# A nanobody interface on a RidA family protein

The surface that the nanobody covers on its target, a RidA family protein from Gammaproteobacteria, consists mostly of loops, together with part of a helix. All structures and effects on binding described here are computational predictions, not measurements.

Target sequence: MSKEIIGETSLGLPFSPAVSAGGFIFLSGQMAFGSDNKLRDGDITIQTRQVLDNIKSILAGIGLGMDAIVKNTVWLTDVEDFPAFNQAYALYFPESPPARSTVRSDLMLSGARIEIEALAIKL

Starting nanobody: QVQLAESGGGLVQAGGSLRLSCAASGRTDGIFGIGWFRQAPGKERDFVAGIQLMNGLIYYADSVKGRFTITRDNYKNTLYLQMDSLKPEDTAVYYCKGLIYYFDSSPSYEVWGQGTLVTVSS

Backbone model:
């Protein structure tokens, strides 16, 4: 059994974007950073889309689609965001959605409304 | 407290290649994103390519996809931009930009390098 790092490691941060082991892909939690290296300024719908697009891009880099995801853990900072989050999220999993935990929590970066940790299976 | 220093600019003929370097120094454990922007004469700074260091995603502007590649050397805290198949429209001052976050209640900020000139002759 081997561990394989997926994605570029940070210049000083002690975590990997994703790790492949045992037929599973473990993704680090994603927040809504865009291509300009900024946290998306916007409501939960905008941030949910950016987070899920980031996860999709990480998986695409290893030949997997969103249908490879078996579990998502979702942290939301505001319970009132849940309906709009759910609407945006549903578009990414139209069939056979993964298992999901959704919890309210503060997040480590100011302005972040959502963080999602995905677990995928290597098909 | 983070400083960025670009190098590697110069004059190159169309179709040629060049590699830019962005060396990061100081409190580099707070760098969450790092990337390249460019400014042609009389224009605003445009995004070229960058990496978000929390998720490892690399982004390229459409105008450079397939020609430019980001790499890095974590031992030297250096980000590279490999520029291949250069065109006259790539002529610009290239800037390195960092997005800095610390988890100690300090406000986030952006830091820019001083720029390095790339001239692509036809």
């Amino acid at each position: 059994m081997s561990k394989e790092i997926i994605g570029e490691t940070s210049l000083g941060l002690p975590f990997s974007p994703a790790v492949s082991a045992g037929g599973f892909i473990f993704l680090s939690g994603q927040m809504a950073f865009g291509s300009d290296n900024k946290l998306r300024d916007g409501d939960i719908t905008i941030q949910t889309r950016q987070v899920l697009d980031n996860i999709k891009s990480i998986l695409a880099g290893i030949g997997l689609g969103m249908d490879a995801i078996v579990k998502n853990t979702v942290w939301l900072t505001d319970v009132e965001d849940f309906p709009a989050f759910n609407q945006a999220y549903a578009l990414y999993f139209p069939e056979s959605p993964p298992a999901r935990s959704t919890v309210r929590s503060d997040l480590m970066l100011s302005g972040a409304r959502i963080e999602i940790e995905a677990l995928a299976i290597k098909l | 407290q983070v400083q960025l220093a670009e190098s590697g600019g110069g004059l190159v003929q169309a179709g040629g290649s060049l590699r830019l370097s962005c060396a990061a120094s100081g409190r580099t454990d707070g760098i969450f994103g790092i990337g390249w922007f460019r400014q042609a004469p009389g224009k605003e700074r445009d995004f070229v390519a960058g990496i978000q260091l929390m998720n490892g995603l690399i982004y390229y502007a459409d105008s450079v996809k397939g020609r430019f590649t980001i790499t890095r050397d974590n031992y030297k805290n250096t980000l590279y931009l490999q520029m291949d198949s250069l065109k006259p429209e790539d002529t610009a001052v290239y800037y390195c930009k960092g997005l800095i976050y610390y988890f100690d209640s300090s406000p986030s900020y952006e830091v820019w390098g001083q720029g390095t000139l790339v001239t692509v002759s036809s």

Residues are numbered sequentially along each chain, not by an antibody scheme. Every edit alters the binder, whose binding loops are CDR1, CDR2 and CDR3. Each trial applies several edits to the running best, so their individual effects can only be inferred.

## The binding loops and the target's Phe33 region

Trial 1 makes Phe32Glu + Gly56Tyr + Tyr59Phe across CDR1 and CDR2 of the starting design, which has no reliable placement from which to read contacts. The variant ranks lower and is discarded. Its placement is also uncertain, leaving the result unexplained.

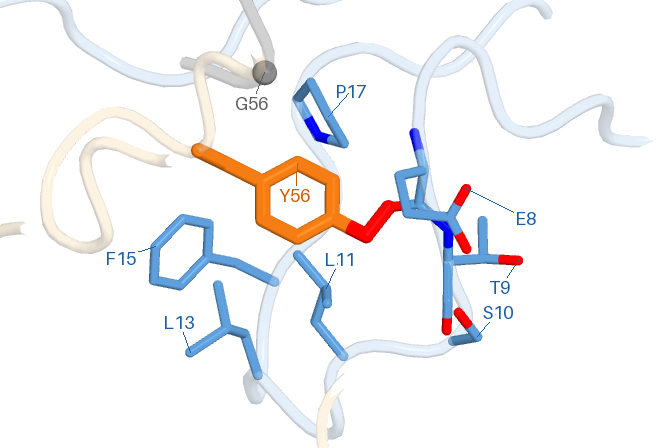
Gly56Tyr near target Glu8, Leu11 and Pro17, with the old residue gray, the new one orange and the target's residues blue. These views use one predicted model apiece and draw its polar contacts as dashes; only those that persist from model to model count as bonds in the text.

Trial 2 applies Phe32Ile + Tyr101Phe + Ser108Thr to CDR1 and CDR3, again with no known prior contacts. It comes out ahead in the prediction and becomes the running best. Binder Ile32 rests against target Phe33, while binder Phe101 and Thr108 meet target Leu109. Nonpolar carbon on these side chains plausibly suits both hydrophobic partners.

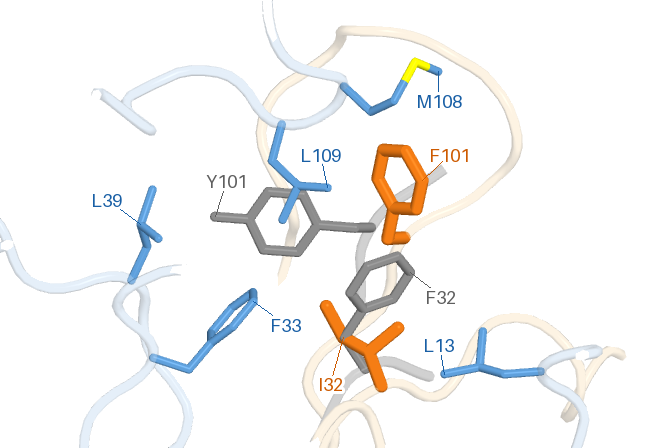
Phe32Ile + Tyr101Phe with target Phe33, Met108 and Leu109.

Trial 3 introduces Ile31Ala + Gly33Ser + Gln52Asn in CDR1 and CDR2, where the old residues respectively contact target Leu11, graze Asn37 and lie against Phe33. The variant ranks higher and is carried forward. Binder Ala31 skims target Gly12 and Leu13, Ser33 meets target Asn37, and Asn52 retains target Phe33. Binder Ile32 also reaches target Leu109. This fit may outweigh several losses, including a salt bridge from binder Arg72 to target Glu8.

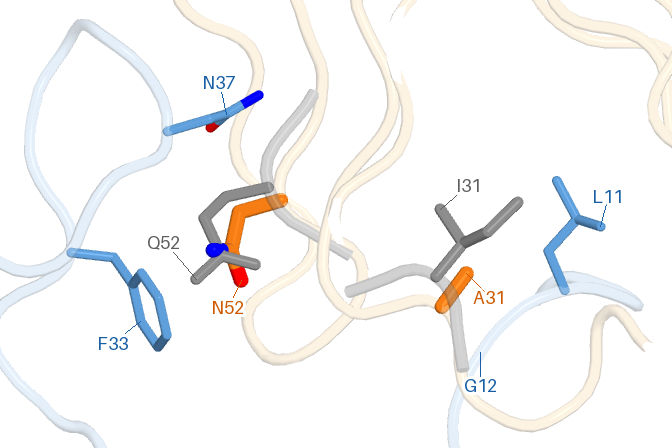
Gln52Asn + Ile31Ala with target Leu11, Gly12, Phe33 and Asn37.

## The target's N-terminal loop and helix

Trial 4 tests Leu53Ile + Gly56Tyr + Phe101Met. In CDR2, Leu53 sits against target Leu11 and Gly12, and Gly56 brushes target Pro17; CDR3's Phe101 covers target Met108 and Leu109. The variant ranks far lower and cannot be placed reliably. Altered branching, added bulk or the lost ring could each spoil the fit.

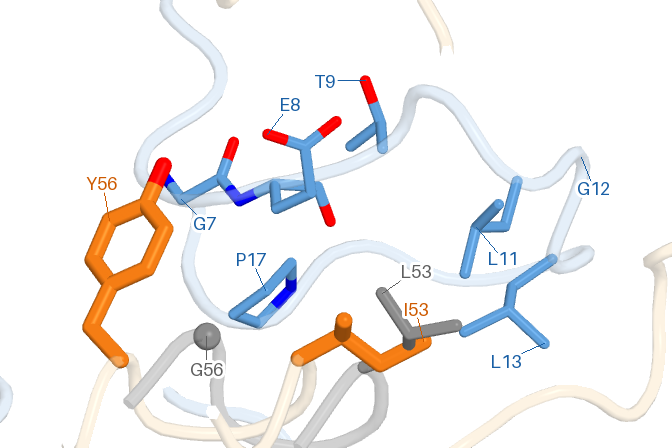
Gly56Tyr + Leu53Ile with target Leu11, Gly12 and Pro17.

Trial 5 makes Asp29Glu + Ser33Leu in CDR1, where Asp29 shares a backbone hydrogen bond with target Leu13 and Ser33 adjoins target Asn37. It underperforms badly in silico, losing a defined binding mode. Leucine may be too large and nonpolar beside that asparagine.

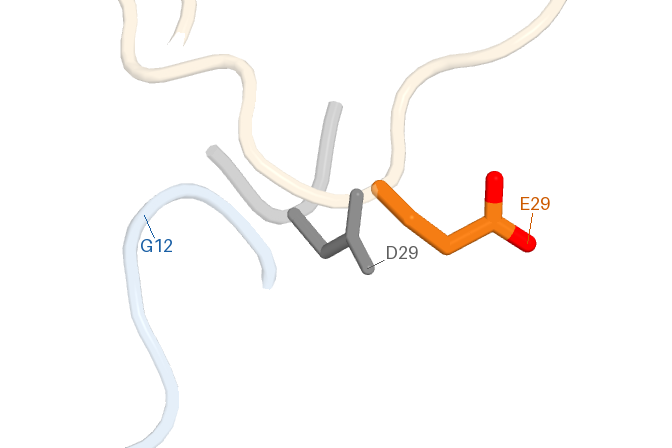
Asp29Glu near target Gly12, with the variant laid onto the earlier design's pose.

In trial 6, Leu57Ile + Thr108Asn replaces a CDR2 leucine lying along target helix residues Asn54, Ser57 and Ile58, and a CDR3 threonine grazing target Leu109. The pair comes out behind in the prediction. Binder Asn108 lightly touches target Leu109 and Ser110, while Ile57 keeps only target Asn54. Branching closer to the backbone probably makes isoleucine less able to span the helix.

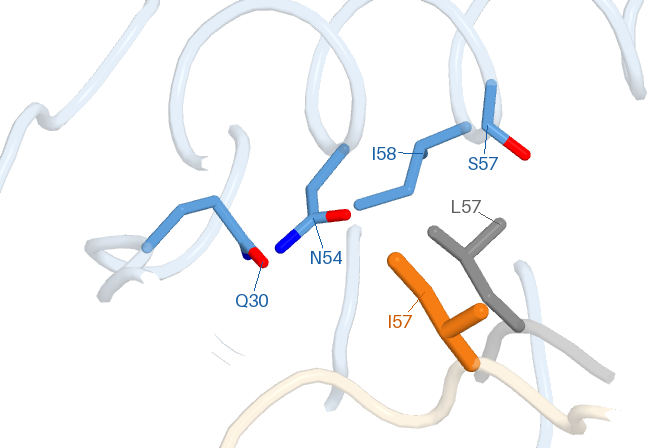
Leu57Ile with target Asn54, Ser57 and Ile58.

Trial 7 spreads Thr28Ile + Tyr59Phe + Leu99Phe over all three CDRs. Binder Thr28 shares a backbone hydrogen bond with target Gly12, Tyr59 lies on target Gly34 and Ser35 while hydrogen-bonding to target Asn54, and Leu99 skims target Asn37. This variant ranks lower. Binder Ile28 and Phe99 find target Leu11 and Phe33 respectively, but both hydrogen bonds disappear, the second along with the tyrosine hydroxyl. The new nonpolar contacts apparently fail to compensate.

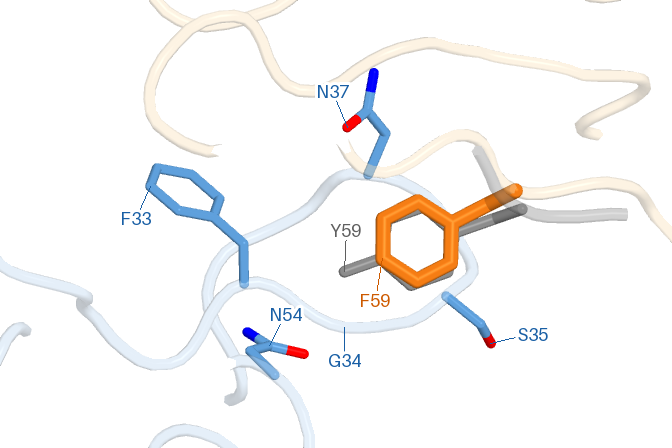
Tyr59Phe with target Gly34, Ser35 and Asn54.

## The target's phenylalanines and their surroundings

Trial 8 pairs Ile32Tyr + Gly56Ser, changing the CDR1 residue that touches target Phe33 and Leu109 and the CDR2 glycine near target Pro17. The design falls far behind in the prediction, with no dependable placement. An aromatic ring may crowd position 32, or CDR2 may need glycine's backbone freedom.

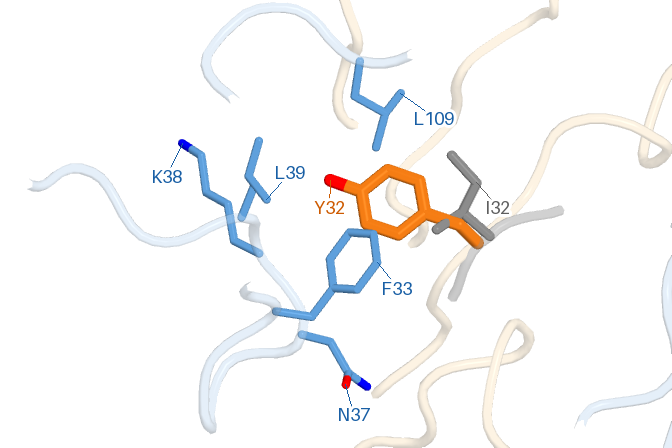
Ile32Tyr with target Phe33, Asn37 and Leu109.

Trial 9 makes Met54Leu + Tyr59Gln in CDR2. The methionine lies against target Phe15 and Phe33, and the tyrosine engages target Gly34, Ser35 and Asn54. The variant ranks much lower, and its orientation is unresolved. Branched leucine may fit the aromatic rings less well than flexible methionine, and glutamine lacks tyrosine's broad face.

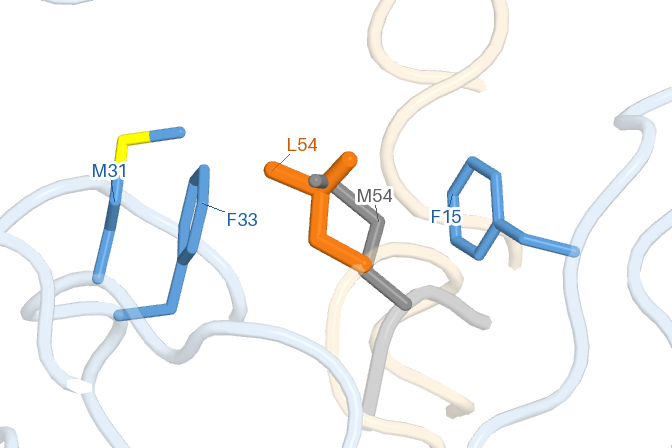
Met54Leu with target Phe15, Met31 and Phe33.

Trial 10 introduces Ala31Asp + Ile34Thr + Tyr109Glu. In CDR1, Ala31 brushes target Gly12 and Leu13 and Ile34 brushes target Asn37; CDR3's Tyr109 has no persistent partner. The combination underperforms in silico. Binder Thr34 still grazes target Asn37, but neither new acid holds a contact. The nanobody shifts, gaining some contacts but separating its Leu53 from target Leu11 and its Met54 from target Phe15, which may explain the decline.

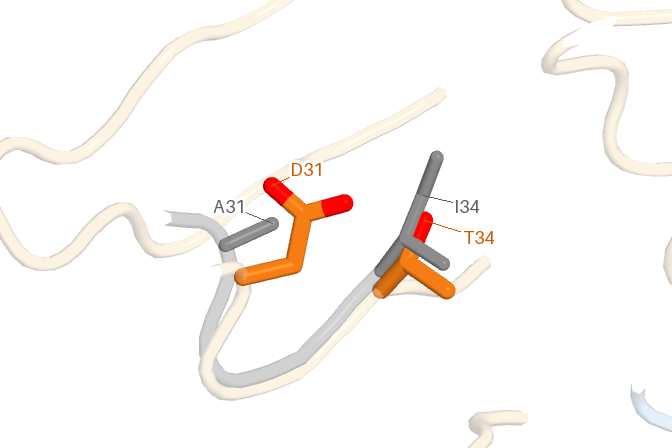
Ala31Asp + Ile34Thr, with the old binder laid onto the new pose and no target residue close enough to draw.

Trial 11 tests Thr28Met + Gly56Phe + Glu110Gln. The old residues respectively bond to the backbone of target Gly12, skim target Pro17 and graze target Lys38. The result ranks far below the running best, still that of trial 3, and yields no trustworthy contacts. Every replacement of binder Gly56 accompanies a decline, suggesting limited tolerance for a side chain there.

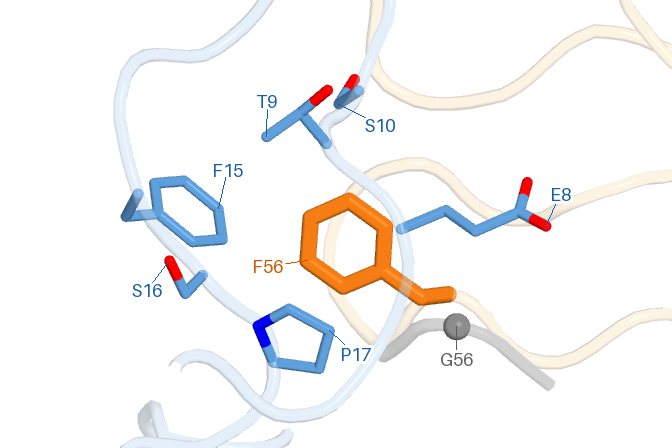
Gly56Phe with target Glu8, Phe15 and Pro17.

## CDR2 between the target's helix and Asn37 loop

Trial 12 combines Asp29Phe + Asn55Ser + Thr108Asn. Binder Asp29 bonds to the backbone of target Leu13, Asn55 loosely touches target Pro17, Gln30, Phe33, Asn54 and Ile58, and Thr108 grazes target Leu109. The variant comes out far ahead in the prediction and becomes the running best.

Binder Phe29 only skims target Leu11, while Ser55 settles against target Ile58 and Asn108 against target Leu109. New hydrogen bonds involving the backbone join binder Ala31 to target Leu11 and binder Met54 to target Gln30. The smaller serine may let CDR2 seat more closely. Thr108Asn also appears in the lower-ranked trial 6, so it does not guarantee a gain.

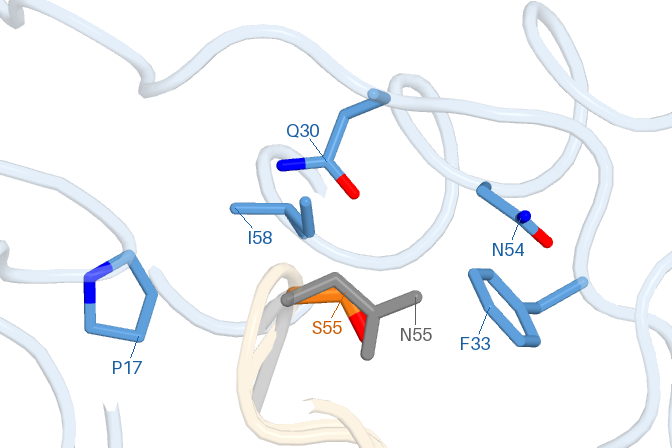
Asn55Ser with target Pro17, Gln30 and Ile58.

Trial 13 places Gly50Arg + Leu57Glu + Tyr59Glu in CDR2. The glycine borders target Asn37, the leucine spans the helix, and the tyrosine now lies over target Gly34, Ser35 and Asn37. The variant underperforms severely in silico and has no clear placement. Burying charges where uncharged residues fit closely is probably costly.

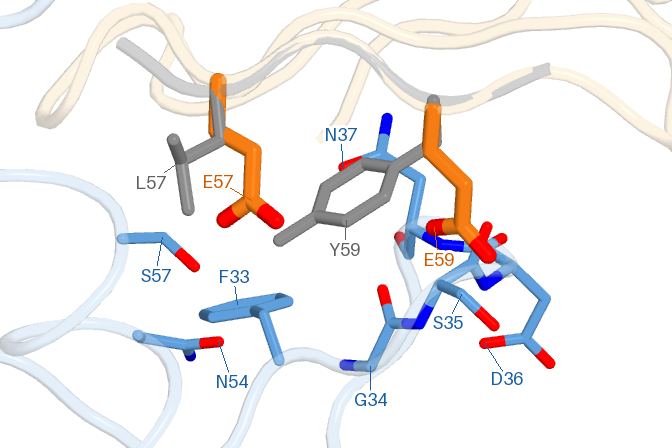
Tyr59Glu + Leu57Glu near target Gly34, Ser35, Asn54 and Ser57, with the variant laid onto the earlier design's pose.

In trial 14, Ser33Gly + Ser55Asp + Phe101Ile changes residues that respectively graze target Asn37, meet target Ile58, and cover target Leu13 and Met108. It ranks far lower, leaving the complex undefined. A charge beside the target's isoleucine may be unfavorable, as may losing the ring at binder position 101, consistent with trial 4.

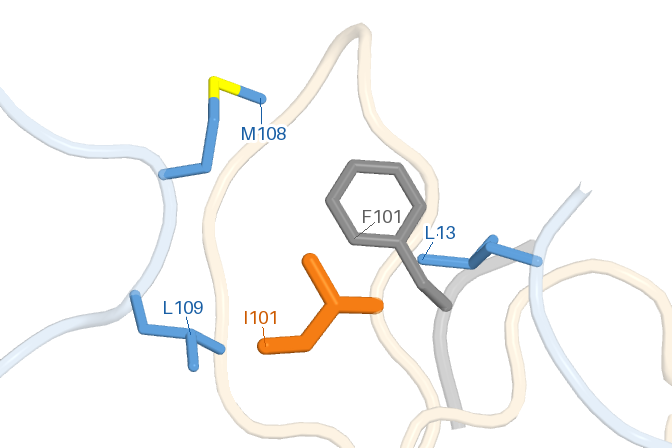
Phe101Ile near target Leu13, Met108 and Leu109, with the variant laid onto the earlier design's pose.

Trial 15 makes Ile51Leu + Pro107Glu. CDR2's Ile51 has a backbone hydrogen bond with target Asn37, whereas CDR3's Pro107 has no lasting contact. The variant outperforms the running best in silico and replaces it. Binder Leu51 preserves the bond and Glu107 remains unengaged; elsewhere, Met54 gains packing against target Gln30 and Ile32 loses target Leu109. These contacts do not clearly explain the gain.

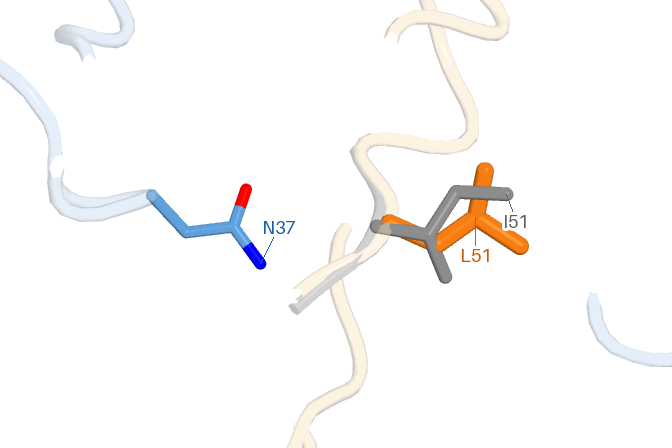
Ile51Leu with target Asn37.

Trial 16 applies Ile32Phe + Ser55Asn + Leu57Ile to residues touching target Phe33, Ile58 and the wider helix face, respectively. It comes out far behind in the prediction. Binder Phe32 meets target Leu109 instead of Phe33, Asn55 retains target Ile58, and Ile57 merely skims the helix. Binder Met54 also loses its packing against target Gln30. Larger residues at 32 and 55, with altered branching at 57, plausibly unseat the loops.

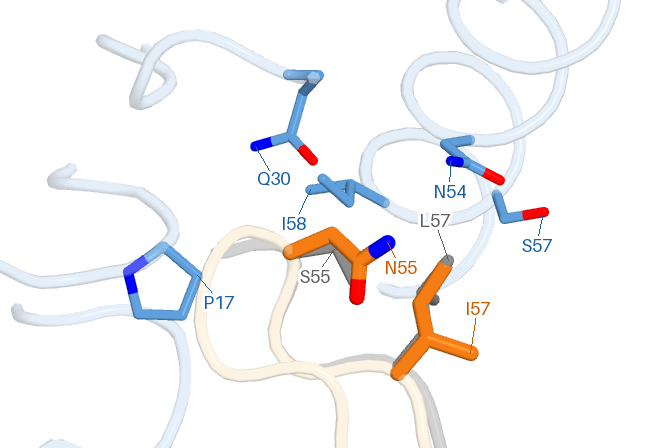
Ser55Asn + Leu57Ile with target Gln30, Asn54, Ser57 and Ile58.

## The interface as a whole

The best design is that of trial 15, which also inherits the changes from trials 2, 3 and 12. It ranks far higher than the start and has a confidently predicted interface.

Final nanobody: QVQLAESGGGLVQAGGSLRLSCAASGRTFGAISIGWFRQAPGKERDFVAGLNLMSGLIYYADSVKGRFTITRDNYKNTLYLQMDSLKPEDTAVYYCKGLIFYFDSSENYEVWGQGTLVTVSS

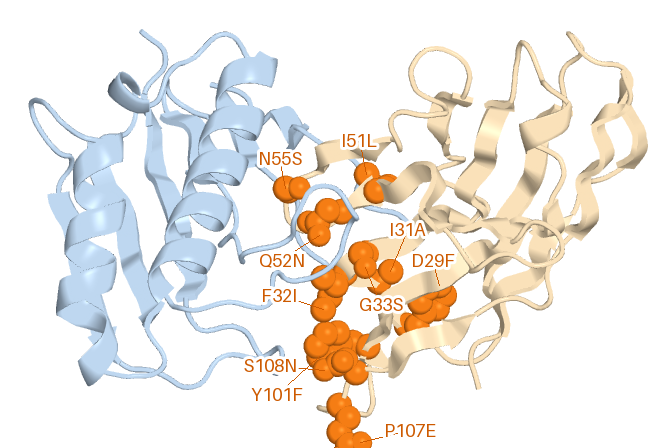
The final complex, with the target pale blue, the binder pale orange and side chains that differ from the start as orange spheres.

The predictions favor a binder that covers the target's hydrophobic loop residues with closely fitting side chains. Binder Ile32, Asn52, Met54 and Leu99 gather around target Phe33, with the flexible methionine also reaching target Phe15. Binder Leu53 covers target Leu11, and aromatic Phe101 spans target Leu13 and Met108. Along the helix, the favored binder residues are a small serine at 55 and leucine at 57, with glycine between them, while binder Tyr59 lies over target Gly34 and Ser35. Backbone hydrogen bonds at binder positions 31, 51 and 54 complete the fit.

With the caveat that no edit is tested alone, the predictions disfavor aromatic residues at binder position 32, bulk at 33, any replacement tried at 56 or 59, isoleucine at 57, loss of the ring at 101, and new charges on the contact face of CDR2.